A surface that mixes nonpolar side chains, exposed backbone and charges of both signs poses a problem of chemical matching. A binder must cover the nonpolar groups while compensating each polar group it takes away from water. Here the surface belonged to a redoxin domain-containing protein from Flavobacterium profundi, and the binder was a nanobody (VHH) of 112 residues. All structures were modeled, so every effect on binding is a prediction rather than a measurement.

Target sequence: MHSKMKNNFILVFLLCNFCWSQNFDEGTGLSKLNVGDTIPEFKFTNLEGHLINSTEYSGKYIYINFFATWCEPCIREMKLIEKDIWEIHKSNSNFIILSFGREDTDDDIKKFINQRKFTFPIFPDKDRTIYNLFAVSFIPRNYIINPEGIIIYSEGGFYKEEFEKMKEKLNLLLSK

Starting nanobody: EVQLVESGGGLVQAGGSLRLSCVASGITISSHAMAWYRQPPGNERDWVATIKGGRTKYADSVKGRFTVSRDNAKNTLYLQMNSLEPEDTATYYCWDSWEDIWGQGTLVTVSS

The predicted pose of the binder on its target:
């Protein structure tokens, strides 16, 4: 008699091992800056042509998001960022989101904002100048920077469970 | 109350070893990225080592000599310092990324 029943216990165990062993970006070399590193000063231009220096945000918690306007996983994450982070914390003077469209032009970002109606700050990073300070490849990427300029959170890719952990972390830090 | 308390500092001869401990209370540190920093006399605070999950990262000046580890059952972060040099003289601080908090520091003095 031939049993066709697969050992579900073994399959579940293997899947659980992959889940438990999942590591993020740190240690892969794909992120140039990691938790504990101090971010460099950088400059960028908003859509009105005004030059902004990152040091203007010193003393705040800074959520840095890297996306591209064509990146569907990024856009799914940005909907959660709008609803679950920005809508909650946008009135907190100790917090800001800076979202950079990797290789997106000014026109790409203008069109994107008009179509998607996100309300947190979004900027072009046409030449990858800002992205290249932080990472080598892959989007989305998210970093949280403390008031001293130290990276306290760094993740590549979009994973719902990790988003929920990051959300819990921000709520804790900003409620102090 | 969330606290980090460092201990294990002291005076040691060059070439010697010390083990620093950082005991956390009020939080569970098992999944947190945690780090050691040091502040040499009259200088700014420098990064030494980070641990997150099973991964570790070290400043070039301490690679091969220092080892960061964590004992989750004791809620304690460790820094094993071997082959100590006079330039390792500093106050050593423990940092927790999740709470964004620092310990009070423990002084390590390495005599020549």
């Amino acid at each position: 008699m031939h049993s066709k029943m697969k050992n579900n216990f073994i399959l579940v165990f293997l899947l659980c091992n992959f889940c438990w062993s999942q590591n993020f970006d740190e240690g892969t070399g794909l992120s140039k800056l990691n938790v504990g590193d101090t971010i460099p000063e950088f400059k960028f231009t908003n859509l009105e042509g005004h030059l902004i220096n990152s040091t203007e945000y010193s003393g705040k918690y800074i959520y840095i998001n890297f996306f591209a306007t064509w990146c569907e996983p990024c856009i799914r994450e940005m909907k959660l960022i709008e609803k679950d982070i920005w809508e909650i914390h946008k009135s907190n003077s100790n917090f800001i989101i800076l979202s950079f469209g990797r290789e997106d032009t000014d026109d790409d970002i203008k069109k994107f904002i008009n179509q998607r109606k996100f309300t947190f700050p979004i900027f072009p990073d046409k030449d990858r100048t800002i992205y290249n300070l932080f990472a080598v490849s892959f989007i989305p990427r998210n970093y949280i920077i403390n008031p001293e300029g130290i990276i306290i959170y760094s993740e590549g890719g979009f994973y719902k469970e990790e988003f929920e952990k990051m959300k819990e972390k921000l709520n804790l830090l900003l409620s102090k | 109350e969330v606290q980090l308390v460092e201990s294990g500092g002291g005076l040691v001869q060059a070439g010697g070893s010390l083990r620093l401990s950082c005991v956390a209370s009020g939080i569970t540190i098992s999944s947190h990225a945690m780090a050691w920093y040091r502040q040499p006399p009259g200088n700014e605070r420098d990064w030494v080592a980070t641990i997150k999950g099973g991964r570790t990262k070290y400043a070039d000046s301490v690679k091969g000599r220092f080892t960061v580890s964590r004992d989750n059952a004791k809620n304690t972060l460790y820094l094993q310092m071997n082959s100590l040099e006079p330039e390792d003289t500093a106050t050593y601080y423990c940092w927790d990324s999740w709470e964004d908090i620092w310990g009070q520091g423990t002084l390590v003095t390495v005599s020549s």

Residues are numbered sequentially along each chain, not by an antibody scheme. In the starting model, binder W95 lay against target V35, G36, I150 and I152, with other contacts supplied by the three CDR loops and the framework. Each step mutated the parent sequence, meaning the best nanobody up to that point.

The first step was T28->D/S97->I/E99->L. In CDR1, T28 had no persistent contact, while in CDR3, S97 rested on target I152 and E99 formed a salt bridge with target K176. The variant ranked lower and was set aside. It could not be placed reliably on the target, so the loss could not be traced to any one mutation.

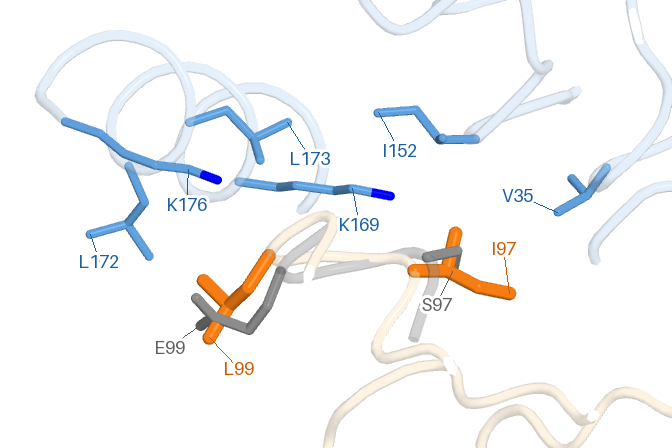
E99->L and S97->I near target I152, L172 and K176, with old side chains in gray, new ones in orange and target residues in blue. Throughout, dashed lines are the polar contacts of just the one model drawn; the discussion ignores those that don't recur across predictions.

K57->F replaced a CDR2 lysine that paired with target D37. Computed binding went down, and the lysine stayed. No dependable complex emerged, but a phenyl ring cannot balance a carboxylate, so the loss of the salt bridge was a likely cause.

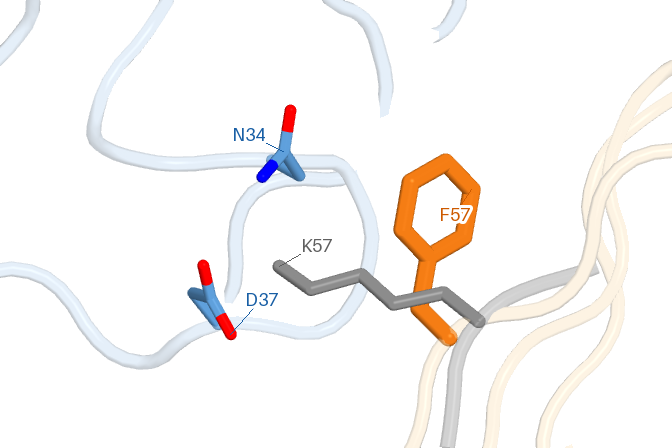
K57->F beside target N34 and D37.

G54->D/S97->I changed a CDR2 glycine with no regular partner and the serine touching target I152. The pair was disfavored by the calculation and dropped, its binding geometry unresolved. Both variants carrying I97 had lost ground, which suggested limited room there, although that mutation was not tested alone.

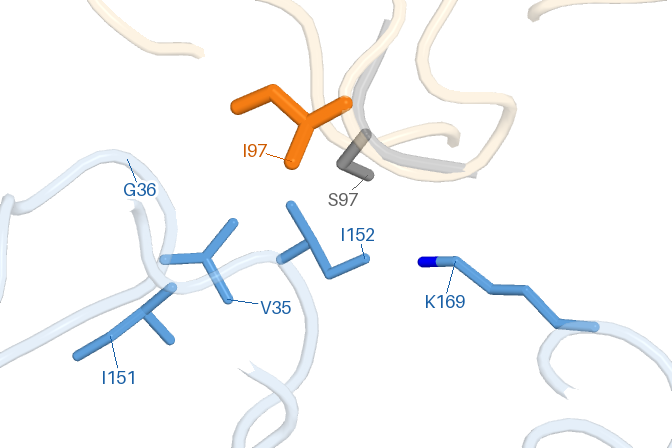
S97->I with target V35, I152 and K169.

D100->E lengthened a CDR3 side chain that hydrogen-bonded to target Y61 and N146 and also lay against the latter. It scored below the parent sequence and was not kept. The model offered no trustworthy placement. Since the charge was unchanged, the extra methylene may have carried the carboxylate out of position for its partners.

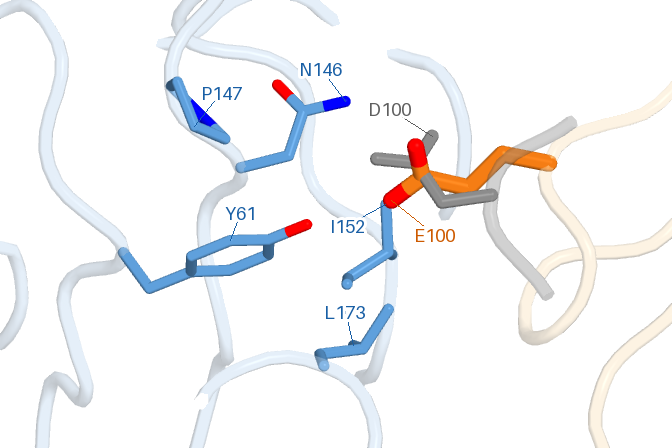
D100->E near target Y61, N146 and I152.

H32->Y altered a CDR1 residue that had no consistent contact with the target. The mutation was computed to be favorable and entered the parent sequence. The tyrosine lay against target V35, Y153 and E155, and hydrogen-bonded to E155 and the backbone of S154. Binder K52 also gained a hydrogen bond to that backbone. Tyrosine probably suited this spot because its ring could cover nonpolar surface while its hydroxyl reached polar groups on the strand.

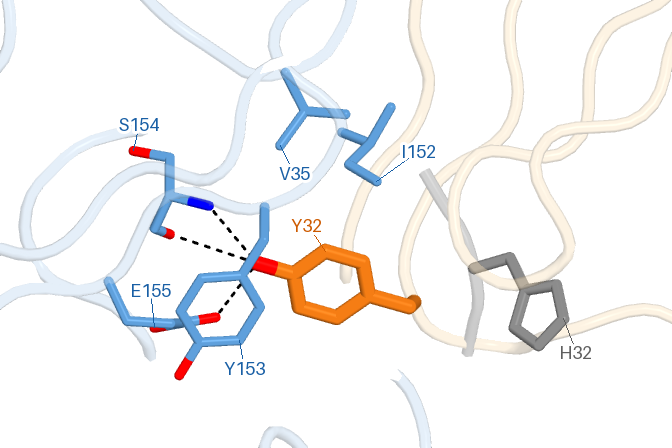
H32->Y among target V35, Y153, S154 and E155.

Y32->F then removed the hydroxyl from the residue bonded to target S154 and E155. Computed binding went down sharply, and tyrosine was retained. The phenylalanine variant had no well-defined position on the target. An aromatic ring was evidently insufficient, which pointed to the hydrogen bonds as an important part of the tyrosine's contribution.

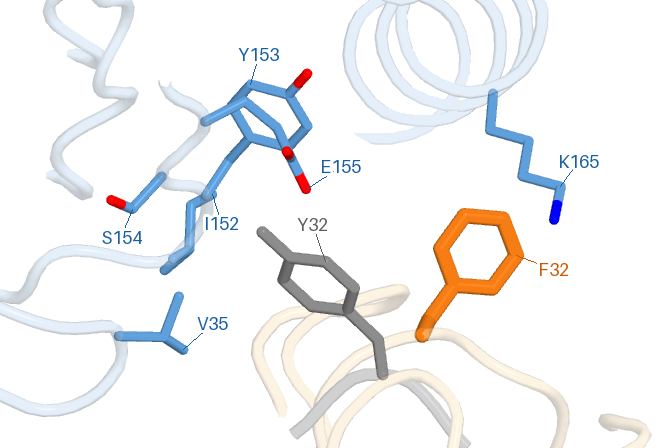
Y32->F with target V35, Y153, S154 and E155.

K57->R exchanged the cation paired with target D37 for a larger one. This variant ranked higher and became the parent sequence. Arginine kept the salt bridge, lay against target N34 and hydrogen-bonded to the backbone of target V35. Its broad guanidinium group can serve several acceptors at once, a plausible advantage over lysine and one that phenylalanine could not offer.

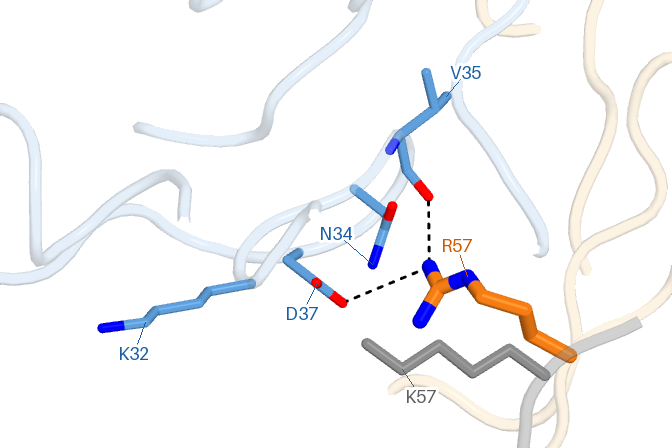
K57->R beside target N34, V35 and D37.

Y32->R/R55->Y/S97->P involved all three loops. Y32 had engaged target V35 and Y153 through E155, R55 had leaned on target E26, and S97 on target I152. The calculation strongly disfavored the combination, and it was discarded without a credible bound structure. Loss of the tyrosine was a likely contributor, though proline could also have distorted CDR3.

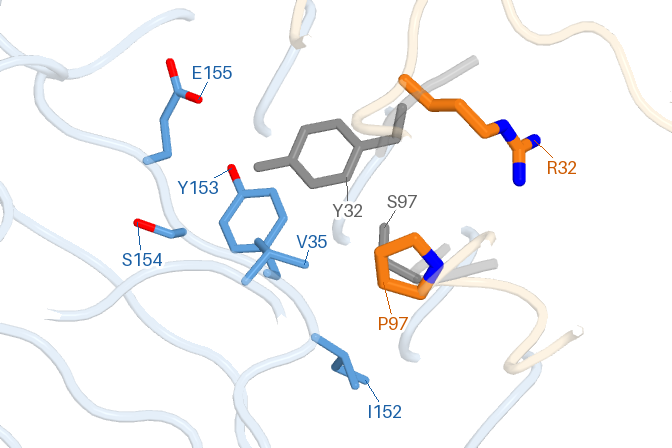
Y32->R and S97->P near target V35, I152, S154 and E155.

R55->H/S97->A again changed the residues resting on target E26 and I152. The pair scored above the parent sequence, and both mutations were carried forward. H55 and A97 kept those respective partners, and binder D100 gained contact with target I152. A small nonpolar methyl group may suit that isoleucine better than a serine hydroxyl does, but the effects of the two mutations were not separated.

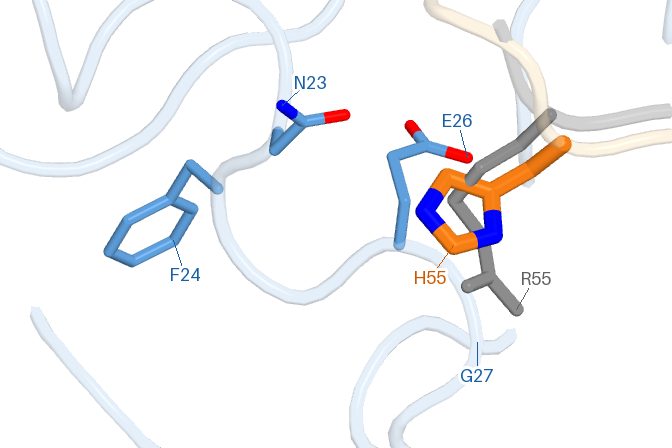
R55->H beside target E26 and G27.

In Y32->I/G53->I/E99->L, the residues replaced were the tyrosine bonded to target S154 and E155, a CDR2 glycine without lasting contacts, and a glutamate now paired with target K169. The result ranked far lower and was rejected. Neither isoleucine found a steady partner. L99 met target L172, and the backbones of binder A97 and W98 bonded to target K169. However, binder A33 and K52 lost contact with target V35, and K52 lost its salt bridge to target E155. The losses at CDR1 and CDR2 apparently outweighed the gains at CDR3.

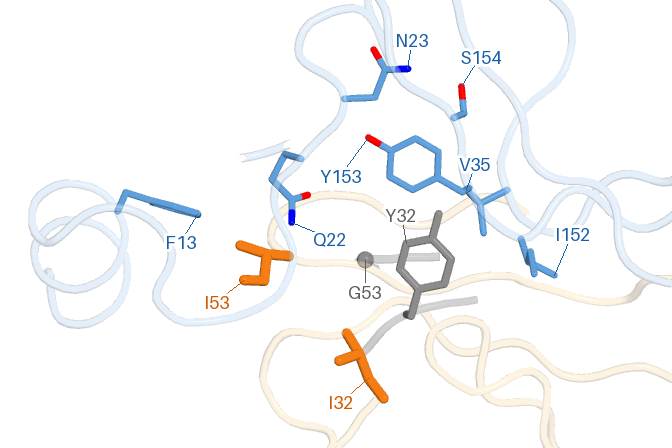
Y32->I and G53->I with target N23, V35, Y153 and S154.

Y32->Q/T50->L/D100->L replaced the same tyrosine, a CDR2 threonine that grazed target V35, and the aspartate contacting target Y61, N146 and I152. It was computed to be highly unfavorable, leaving the parent sequence in place. The bound arrangement was uncertain. Disturbing the hydrogen bonds at both positions 32 and 100 could account for the drop, although no mutation was isolated.

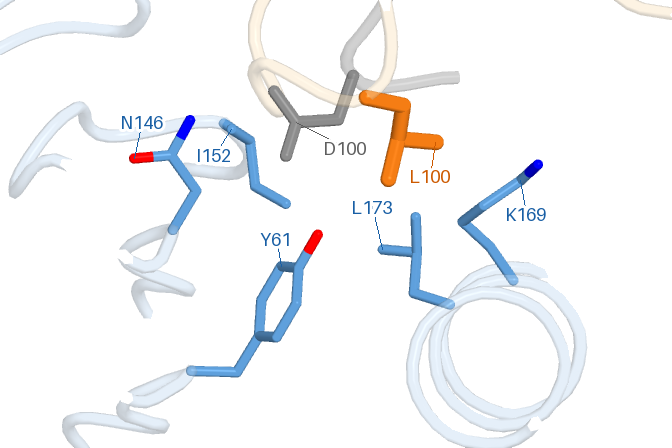
D100->L, overlaid on the earlier design's pose, near target Y61, N146 and I152.

Y32->F/A97->G/E99->L removed the hydroxyl facing target S154 and E155, the methyl on target I152 and the charge paired with target K169. The variant scored far below the parent sequence and was abandoned. F32 only brushed target I152 and K169. The backbones of binder G97 and W98 bonded to target K169, L99 engaged target L172 and K176, and binder Y37 reached target I150. Meanwhile, binder K52 lost target V35 and E155, W98 lost target Y153, and binder D100 approached the like charge of target E148. The pattern suggested a shifted interface, plausibly following the loss of the tyrosine.

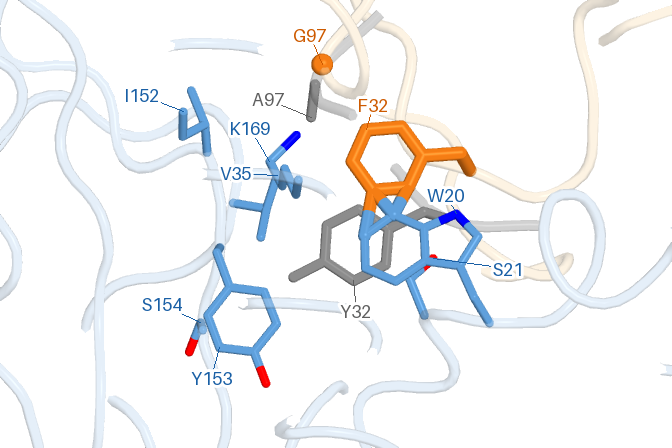
Y32->F and A97->G near target V35, I152, Y153 and K169.

S31->Q/G54->D/E99->V changed two residues without stable contacts and the glutamate that bridged to target K169. Computed binding went up, and all three mutations joined the parent sequence. Q31 and D54 remained unengaged, while V99 lightly touched target K169, L172, L173 and K176. The backbones of binder A97 and W98 gained hydrogen bonds to target K169, and binder K52 bonded to the backbone of target S154. Valine may have let CDR3 settle against the target helix while Y32 held its place. The contacts did not reveal whether Q31 or D54 helped.

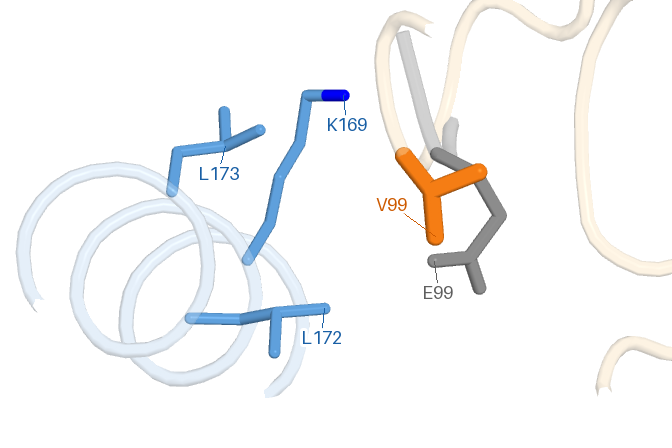
E99->V beside target K169, L172 and L173.

K52->R/R57->E/W98->F altered three contact residues. K52 had formed salt bridges with target E26 and E155 and contacted V35 and S154; R57 had engaged target N34, V35 and D37; and W98 had lain along target Y153, K165 and K169. The set was strongly disfavored by the calculation and was not adopted. No reliable structure resulted. Placing a glutamate opposite target D37 probably introduced repulsion, though the bulkier cation at 52 and the smaller ring at 98 may also have mattered.

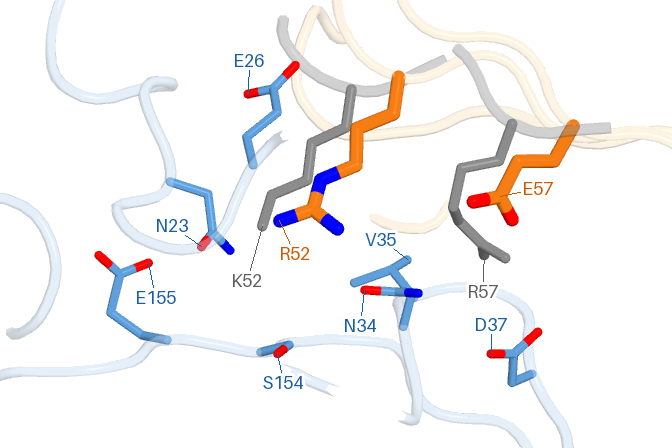
K52->R and R57->E with target E26, V35, D37 and E155.

Y32->F was applied alone to the updated parent sequence, where the tyrosine still touched target V35 and Y153 and bonded to S154 and E155. The variant ranked much lower, so Y32 remained. F32 held no steady contact, binder K52 lost its bond to target S154, and binder W98 parted from target Y153. The hydroxyl thus appeared to help position the other loops as well as its own ring.

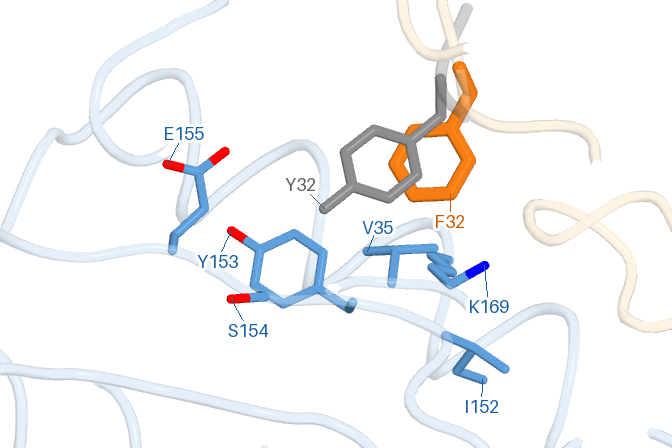
Y32->F among target V35, I152, Y153, S154 and E155.

The best design overall carried S31->Q/H32->Y/G54->D/R55->H/K57->R/S97->A/E99->V. It ranked far higher than the starting nanobody, and its interface was predicted with confidence.

Final nanobody: EVQLVESGGGLVQAGGSLRLSCVASGITISQYAMAWYRQPPGNERDWVATIKGDHTRYADSVKGRFTVSRDNAKNTLYLQMNSLEPEDTATYYCWDAWVDIWGQGTLVTVSS

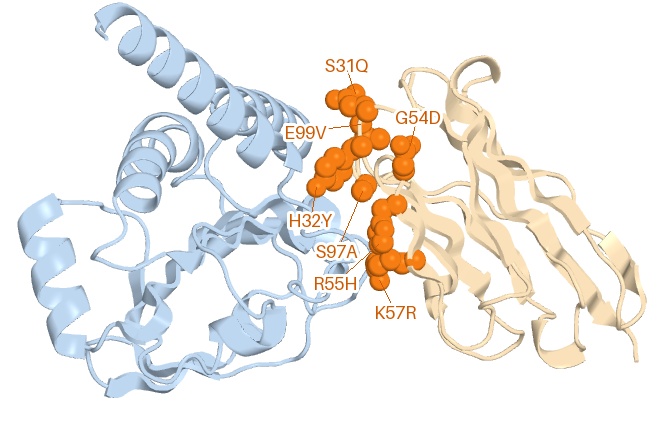
The whole final complex, with the target in pale blue, the binder in pale orange and side chains that differ from the start as orange spheres.

The predictions favored a binder that covered target V35, I150 and I152 and satisfied the polar groups around them. Binder A33, W95, A97 and W102 supplied the cover, Y37 bonded to the backbone of target G36, and W98 spanned target Y153, K165 and K169. Apart from A97, these residues came from the starting design, and their roles were inferred mainly from modeled contacts. The clearest preference was for tyrosine at binder position 32, hydrogen-bonded to target S154 and E155. Single mutations also supported arginine at 57, opposite target D37, and aspartate over glutamate at 100, facing target Y61 and N146. Lysine at 52 complemented target E26 and E155, while histidine at 55, alanine at 97 and valine at 99 were favored only as parts of combinations. The calculations argued against removing the hydroxyl at 32, giving up the positive charge at 57 or lengthening the acid at 100, and less certainly against a bulky or rigid residue at 97.